# Shaping a minibinder for a ketosteroid isomerase-related protein

Target, a ketosteroid isomerase-related protein from Streptosporangiaceae: MSVERSPQEAVTALYDAFLAGDFGAVELVLADDVQYTYLSGGPSPQRLTRRGKAEVRSFLMDISQQADLQDFSVHRILPSATTVVVQGSETARLKQQGIAVTSDWVQVFDVQAGAITHMAEYSIPVPSPTAES

Starting binder, 67 residues: SNKEDEKFVLIFVFALEKGIFDDEVLAESFKMLENGDLEGLEKYVRDKLPDYVDELEEKIKEFDEEN

Co-folded model of the target and the binder:
Amino acid sequence: MSVERSPQEAVTALYDAFLAGDFGAVELVLADDVQYTYLSGGPSPQRLTRRGKAEVRSFLMDISQQADLQDFSVHRILPSATTVVVQGSETARLKQQGIAVTSDWVQVFDVQAGAITHMAEYSIPVPSPTAES
Amino acid sequence: SNKEDEKFVLIFVFALEKGIFDDEVLAESFKMLENGDLEGLEKYVRDKLPDYVDELEEKIKEFDEEN
Repeated sequence: MSVERSPQEAVTALYDAFLAGDFGAVELVLADDVQYTYLSGGPSPQRLTRRGKAEVRSFLMDISQQADLQDFSVHRILPSATTVVVQGSETARLKQQGIAVTSDWVQVFDVQAGAITHMAEYSIPVPSPTAES
Repeated sequence: SNKEDEKFVLIFVFALEKGIFDDEVLAESFKMLENGDLEGLEKYVRDKLPDYVDELEEKIKEFDEEN
């Protein structure tokens, strides 16, 4: 009998799977009816929503194919009951444009029975003072 | 602390649910998260959501009574 993941363990498993490019493992930590909301700030703000684990998995796969993640840093993890708030930053190179974008973000997760039922990400780009040497 | 972290989440999620986030609000909230500035976050959310201050205070009171 498997032990049910805590909310923080579910989030950690998601990050590990995504960073490994293991989208089968990504799907295993998502609830069937998961909802993902992504809000991007900056000069061209974006909002999107995906529903269901197949759509969310496909969205995450598409992101990984369009950008090379060069840095992914978790700064704070704040679990509270079944909610997990994670604050961090990332640098990703956009393959078509050939440029690197650094962003500060927060992600909010709801977890039930060891599976993520809701994800929200709020991301804003930050100035990059120098090109990587 | 766990208790301060839990209260931080309560206030932050409250703000998210009321839909106040734009670039400025997110940037200031991220600084408060990174620095653990609970008092700053509470004041900031009250200033941005004056119509919901009573509701926020009730949620904080319920949290404090459980802890």

The site lies mostly on the target's strands, where hydrophobic L39, L78, V85, V106, Y122 and I124 mix with polar R76, S80 and Q87. The binder meets it with helices 1 and 2. All structures and outcomes here are computed, not measured in an assay. Each variant is compared with the parent sequence, meaning the best design up to that point.

## 1. F21Y and R46K

Q: Might the F21Y/R46K variant be expected to bind the target more poorly?

A: No; it should bind better. In the binder's loop, F21 has no stable contact with the target, whereas Y21 rests against target L39. Tyrosine keeps the ring and adds a hydroxyl, which may suit a partly exposed position. Binder position 46, in helix 3, stays clear of the target. Y21 is the likelier contributor, though neither substitution is tested alone. Both carry forward.

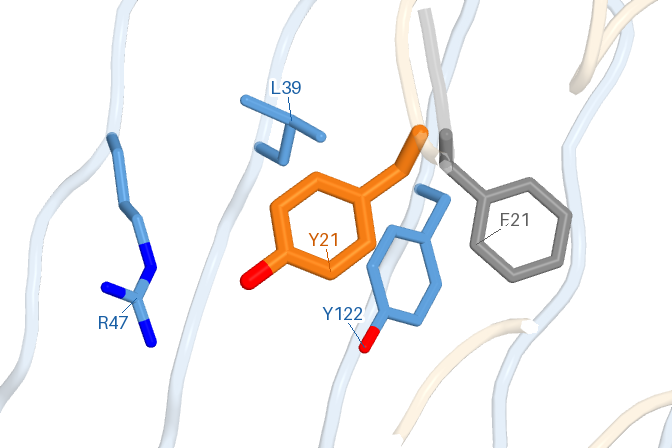
F21Y beside target L39, R47 and Y122, with the old side chain gray, the new one orange and target residues blue. Only one of the repeated predictions is pictured each time, with dashes for its possible hydrogen bonds; only those that persist from model to model count as bonds in the text.

## 2. E6D and S29V

Q: Compare the E6D/S29V variant with the parent sequence: which is predicted to bind more tightly?

A: The parent sequence. In helix 1, the shorter D6 still touches target S80 and adds a hydrogen bond to the backbone of target A81. Position 29, in helix 2, makes no lasting contact either way. The binder shifts, however: its F12 and Y21 gain contacts, but its D5 loses target L78 and a salt bridge to target R76. Either substitution could be responsible, and neither is kept.

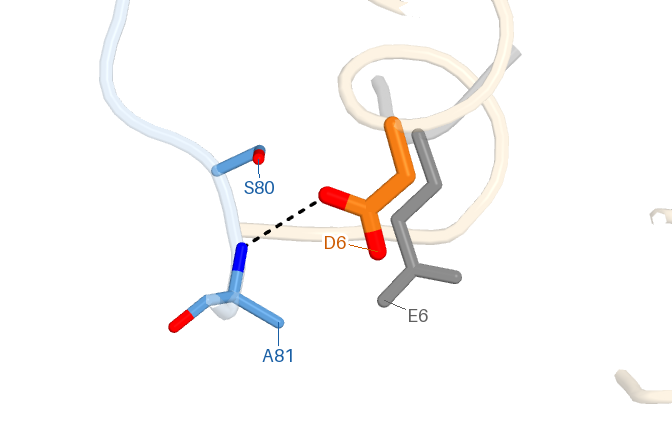
E6D near target S80 and A81, with the old binder laid onto the new pose.

## 3. F8L and D47E

Q: Would F8L with D47E likely compromise the binder's hold on the target?

A: Yes, likely severely. Binder F8, in helix 1, lies against target L78, while binder D47, in helix 3, has no regular target partner. The variant cannot be placed reliably on the target, so contacts cannot explain why such conservative substitutions fare so badly. The parent sequence stays.

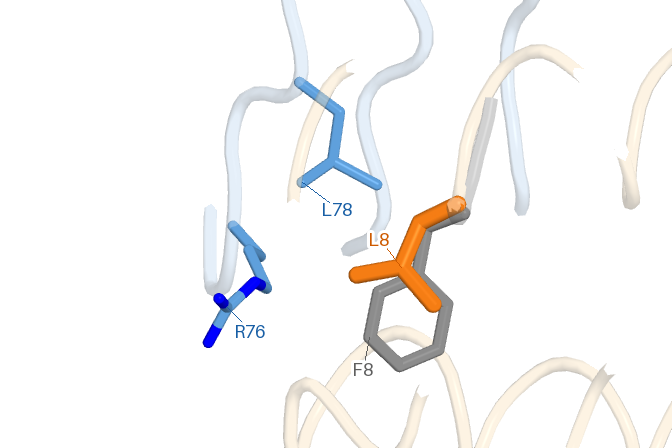
F8L near target R76 and L78.

## 4. I20A

Q: Might the I20A variant be expected to bind more poorly?

A: Yes, poorer binding is expected. I20, in the binder's loop, has no consistent target contact, and A20 only grazes target Y122. Meanwhile binder F30 loses its contact with Y122. In this sequence, isoleucine may be supporting neighbouring side chains. It stays.

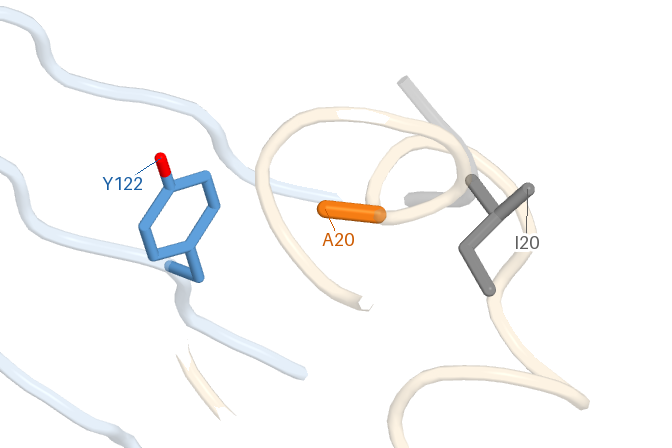
I20A near target Y122.

## 5. E6D and F8L

Q: Between the E6D/F8L variant and the parent sequence, which is predicted to bind more tightly?

A: The variant. Binder D6 hydrogen-bonds to target S80, which E6 merely leans on, and L8 preserves the hydrophobic contact with target L78. Binder S1 gains packing and a hydrogen bond to the backbone of target P79, although binder L33 loses its backbone hydrogen bond to target R76. Both substitutions appeared earlier in losing pairs, so a pair's result need not describe its members. Both carry forward.

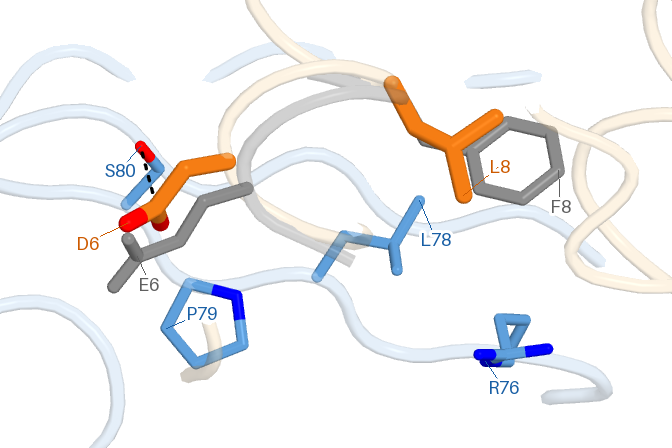
E6D and F8L beside target R76, L78, P79 and S80.

## 6. F12V

Q: Is F12V likely to weaken the binder's hold?

A: No; the hold would probably tighten greatly. In helix 1, F12 presses on target V85 and V106, whereas V12 just brushes V85. Binder E34 now reaches target Q87, and binder S1 stops packing against target P79. Less contact at position 12 does not itself explain the gain, but removing a bulky ring may let the helices settle better on the strands. V12 carries forward.

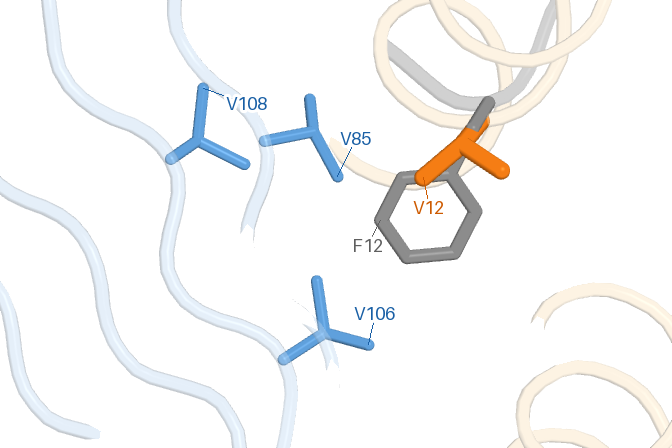
F12V facing target V85, V106 and V108.

## 7. L33F

Q: Might the L33F variant be expected to bind more poorly?

A: Yes, much poorer binding is expected. L33, in helix 2, touches target L78 and Q87. F33 keeps these, adds target R76 and V85, and hydrogen-bonds to R76 through its backbone. The extra contacts do not account for the loss; possibly the rigid ring fits awkwardly where leucine sits easily. L33 stays.

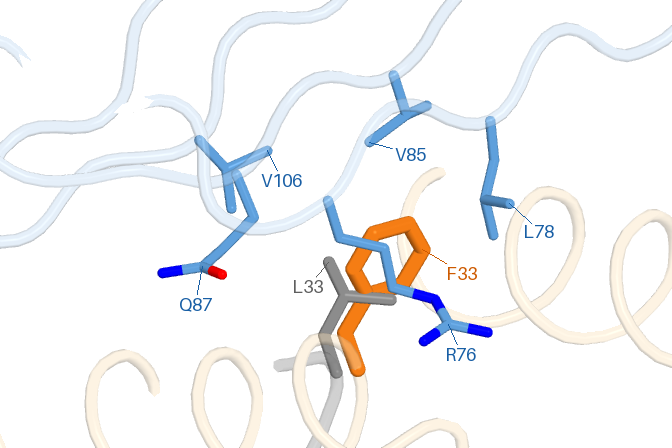
L33F among target R76, L78, V85, Q87 and V106.

## 8. F30D

Q: Compare the F30D variant with the parent sequence: which should bind more tightly?

A: The parent sequence, by a wide predicted margin. F30, in helix 2, spreads across target D104, W105, V106, Y122 and I124. With aspartate, no dependable binding position emerges. The substitution removes a broad nonpolar surface and would put a negative charge near target D104, either of which could be costly. F30 stays.

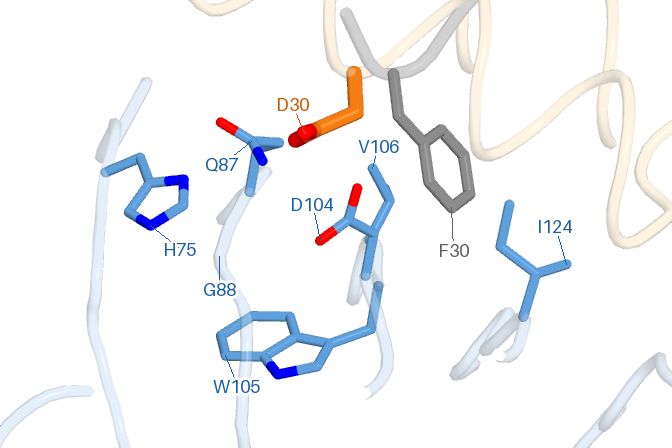
F30D near target Q87, D104, W105, V106 and I124, with the variant laid onto the earlier design's pose.

## 9. I20A

Q: Would I20A likely compromise the hold of the current parent sequence?

A: Unlikely; the hold would probably tighten. Unlike I20, binder A20 now nestles against target L39 and Y122. Binder V13 gains target V108, and binder L16 and L33 gain target V106, while the salt bridge from binder D5 to target R76 disappears. The same substitution lost in variant 4, before E6D, F8L and F12V. Those changes may let a small residue here bring the binder closer. A20 carries forward.

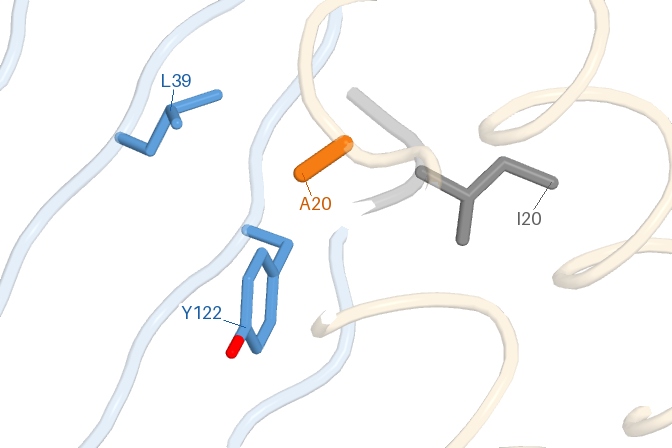
I20A beside target L39 and Y122.

## 10. L8V

Q: Might the L8V variant be expected to bind more poorly?

A: Yes, it should bind less well. Binder L8 sits against target L78, which the shorter valine scarcely reaches. This position appears to need reach as well as hydrophobicity, and valine is also less favorable in a helix. L8 stays.

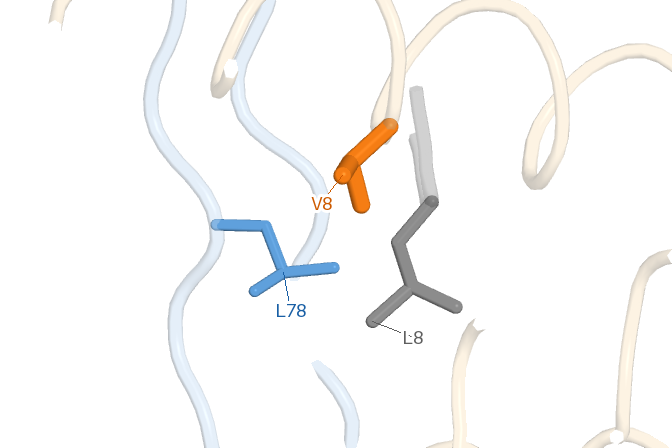
L8V opposite target L78.

## 11. L8D and L33F

Q: Which is predicted to bind more tightly, the L8D/L33F variant or the parent sequence?

A: The parent sequence, by far. The binder adopts a different pose. Its D8 leaves target L78 and only skims target V106. Its position 33 abandons target R76, Q87 and V106 for L39, S40, Y122 and I124. A charge probably suits L78 poorly, but L33F was already damaging alone, so the share due to D8 is unknown. Neither is kept.

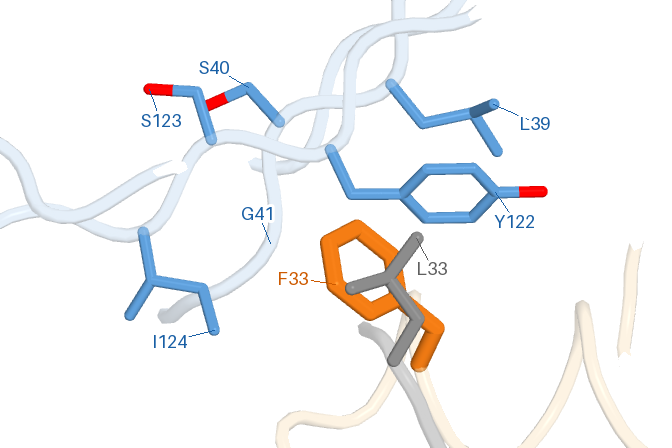
L33F near target L39, S40, Y122 and I124, with the old binder laid onto the new pose.

## 12. A20Y and L33E

Q: Would A20Y with L33E likely loosen the binder's hold?

A: Yes, likely a great deal, and the variant's placement is uncertain. Tyrosine may crowd the spot where binder A20 meets target L39 and Y122. Glutamate would bring a charge to where binder L33 touches target Q87 and nonpolar V106. The two effects cannot be separated, and the parent sequence stays.

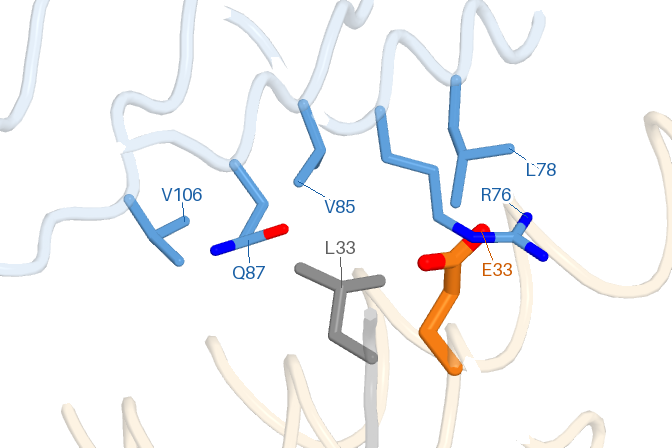
L33E near target R76, L78, V85, Q87 and V106, with the variant laid onto the earlier design's pose.

## 13. L26I and L33Y

Q: Might the L26I/L33Y variant be expected to bind more poorly?

A: Yes, far poorer binding is expected, with no trustworthy pose. Binder L26, in helix 2, contacts target I124, and isoleucine's branching near the backbone could disturb that fit. Y33 puts a ring where leucine meets target Q87 and V106, echoing L33F, though it is not tested alone. Both leucines stay.

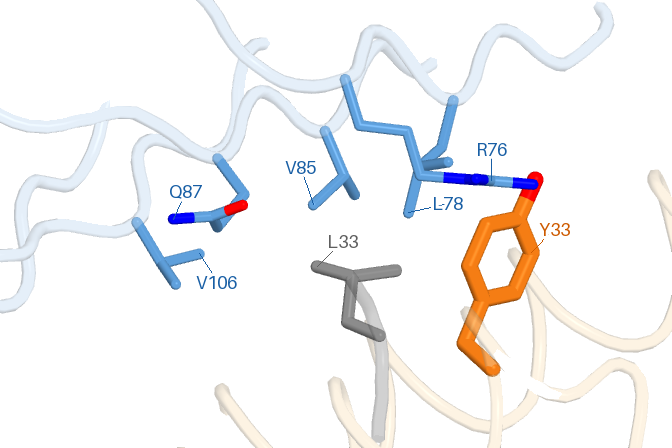
L33Y near target R76, L78, V85, Q87 and V106.

## 14. V13M

Q: Compare the V13M variant with the parent sequence: which is predicted to bind more tightly?

A: The parent sequence, by a large margin. In helix 1, V13 touches target V108, and M13 extends to target V85 as well. Yet binder L8 loses target L78, binder A20 loses target Y122, and binder L33 loses target V106. The longer side chain may prop the surfaces apart. V13 stays.

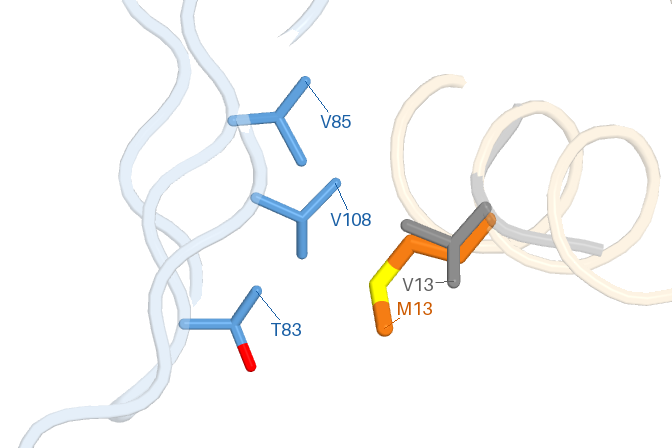
V13M facing target T83, V85 and V108.

## 15. L16V and F30I

Q: Would L16V with F30I likely compromise the binder's hold?

A: Yes, likely badly. In helix 1, shortening L16 to valine keeps target Y122 but gives up target V106. Binder I30 retains target D104, W105 and V106 and adds Q87, but loses Y122 and I124. Both smaller residues remain hydrophobic, which suggests that size and shape matter, though their separate costs are unknown. Neither is kept.

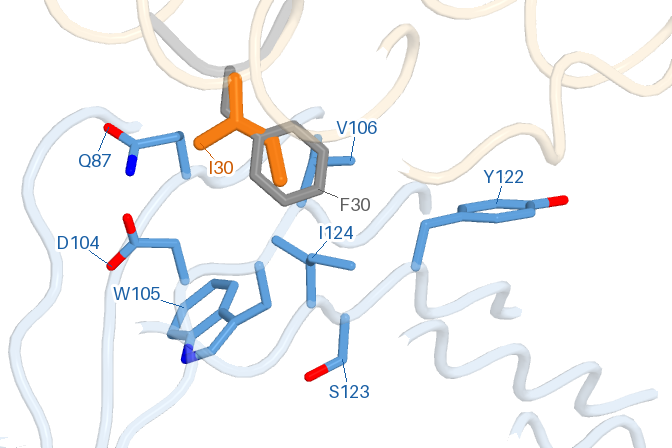
F30I near target Q87, D104, W105, V106, Y122 and I124.

## 16. A20V

Q: Might the A20V variant be expected to bind more poorly?

A: Yes, weaker binding is expected. Binder V20 fails to keep alanine's contacts with target L39 and Y122, and binder L16 and L33 lose target V106. Binder D5 regains its salt bridge to target R76, and binder V12 and L33 pick up target V85 and L78 respectively, evidently without compensating. This partly reverses variant 9, suggesting that a branched residue hinders close approach in this background. A20 stays.

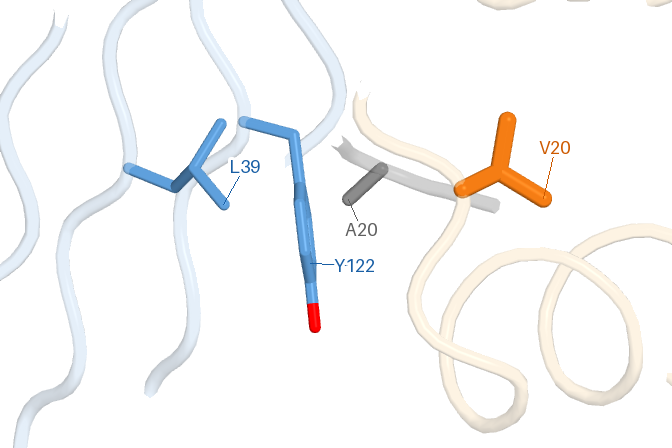
A20V near target L39 and Y122.

## What the target wants from a binder

The best design is variant 9, carrying E6D, F8L, F12V, I20A, F21Y and R46K. It has a confidently modelled interface and is predicted to bind far better than the starting binder.

Final sequence: SNKEDDKLVLIVVFALEKGAYDDEVLAESFKMLENGDLEGLEKYVKDKLPDYVDELEEKIKEFDEEN

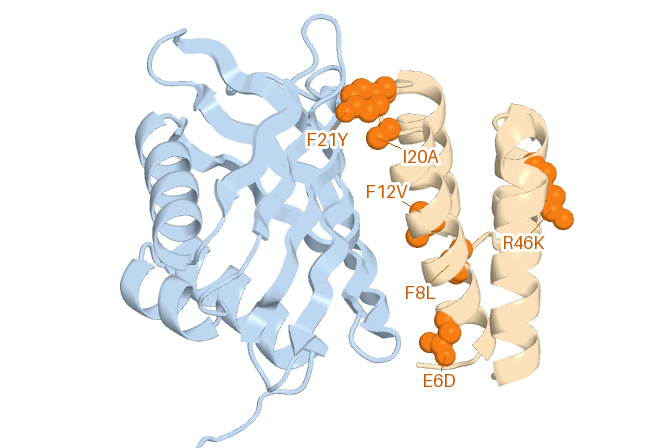
The final complex, with the target pale blue, the binder pale orange and side chains that differ from the start as orange spheres.

The predictions favor a closely fitted hydrophobic face. Binder F30 supplies a broad ring across target D104 to V106, Y122 and I124. Leucines at binder positions 8, 16, 26 and 33 reach target L78, V106, Y122 and I124, while binder V9 covers target L78, S80 and V85. Compact side chains are favored at binder positions 12 and 13. With D6, L8 and V12 in place, alanine suits position 20, beside target L39 and Y122, with binder Y21 also on L39.

Polar contacts line the edges: binder S1, D6, D23 and E34 hydrogen-bond to target P79, S80, G42 and H75 respectively. The salt bridge to target R76 appears dispensable.

The predictions argue against added bulk at binder positions 12 and 13, a ring at 33, aspartate at 30 and valine at 8 or 20. They favor a good fit across the whole face over extra contacts at any one residue.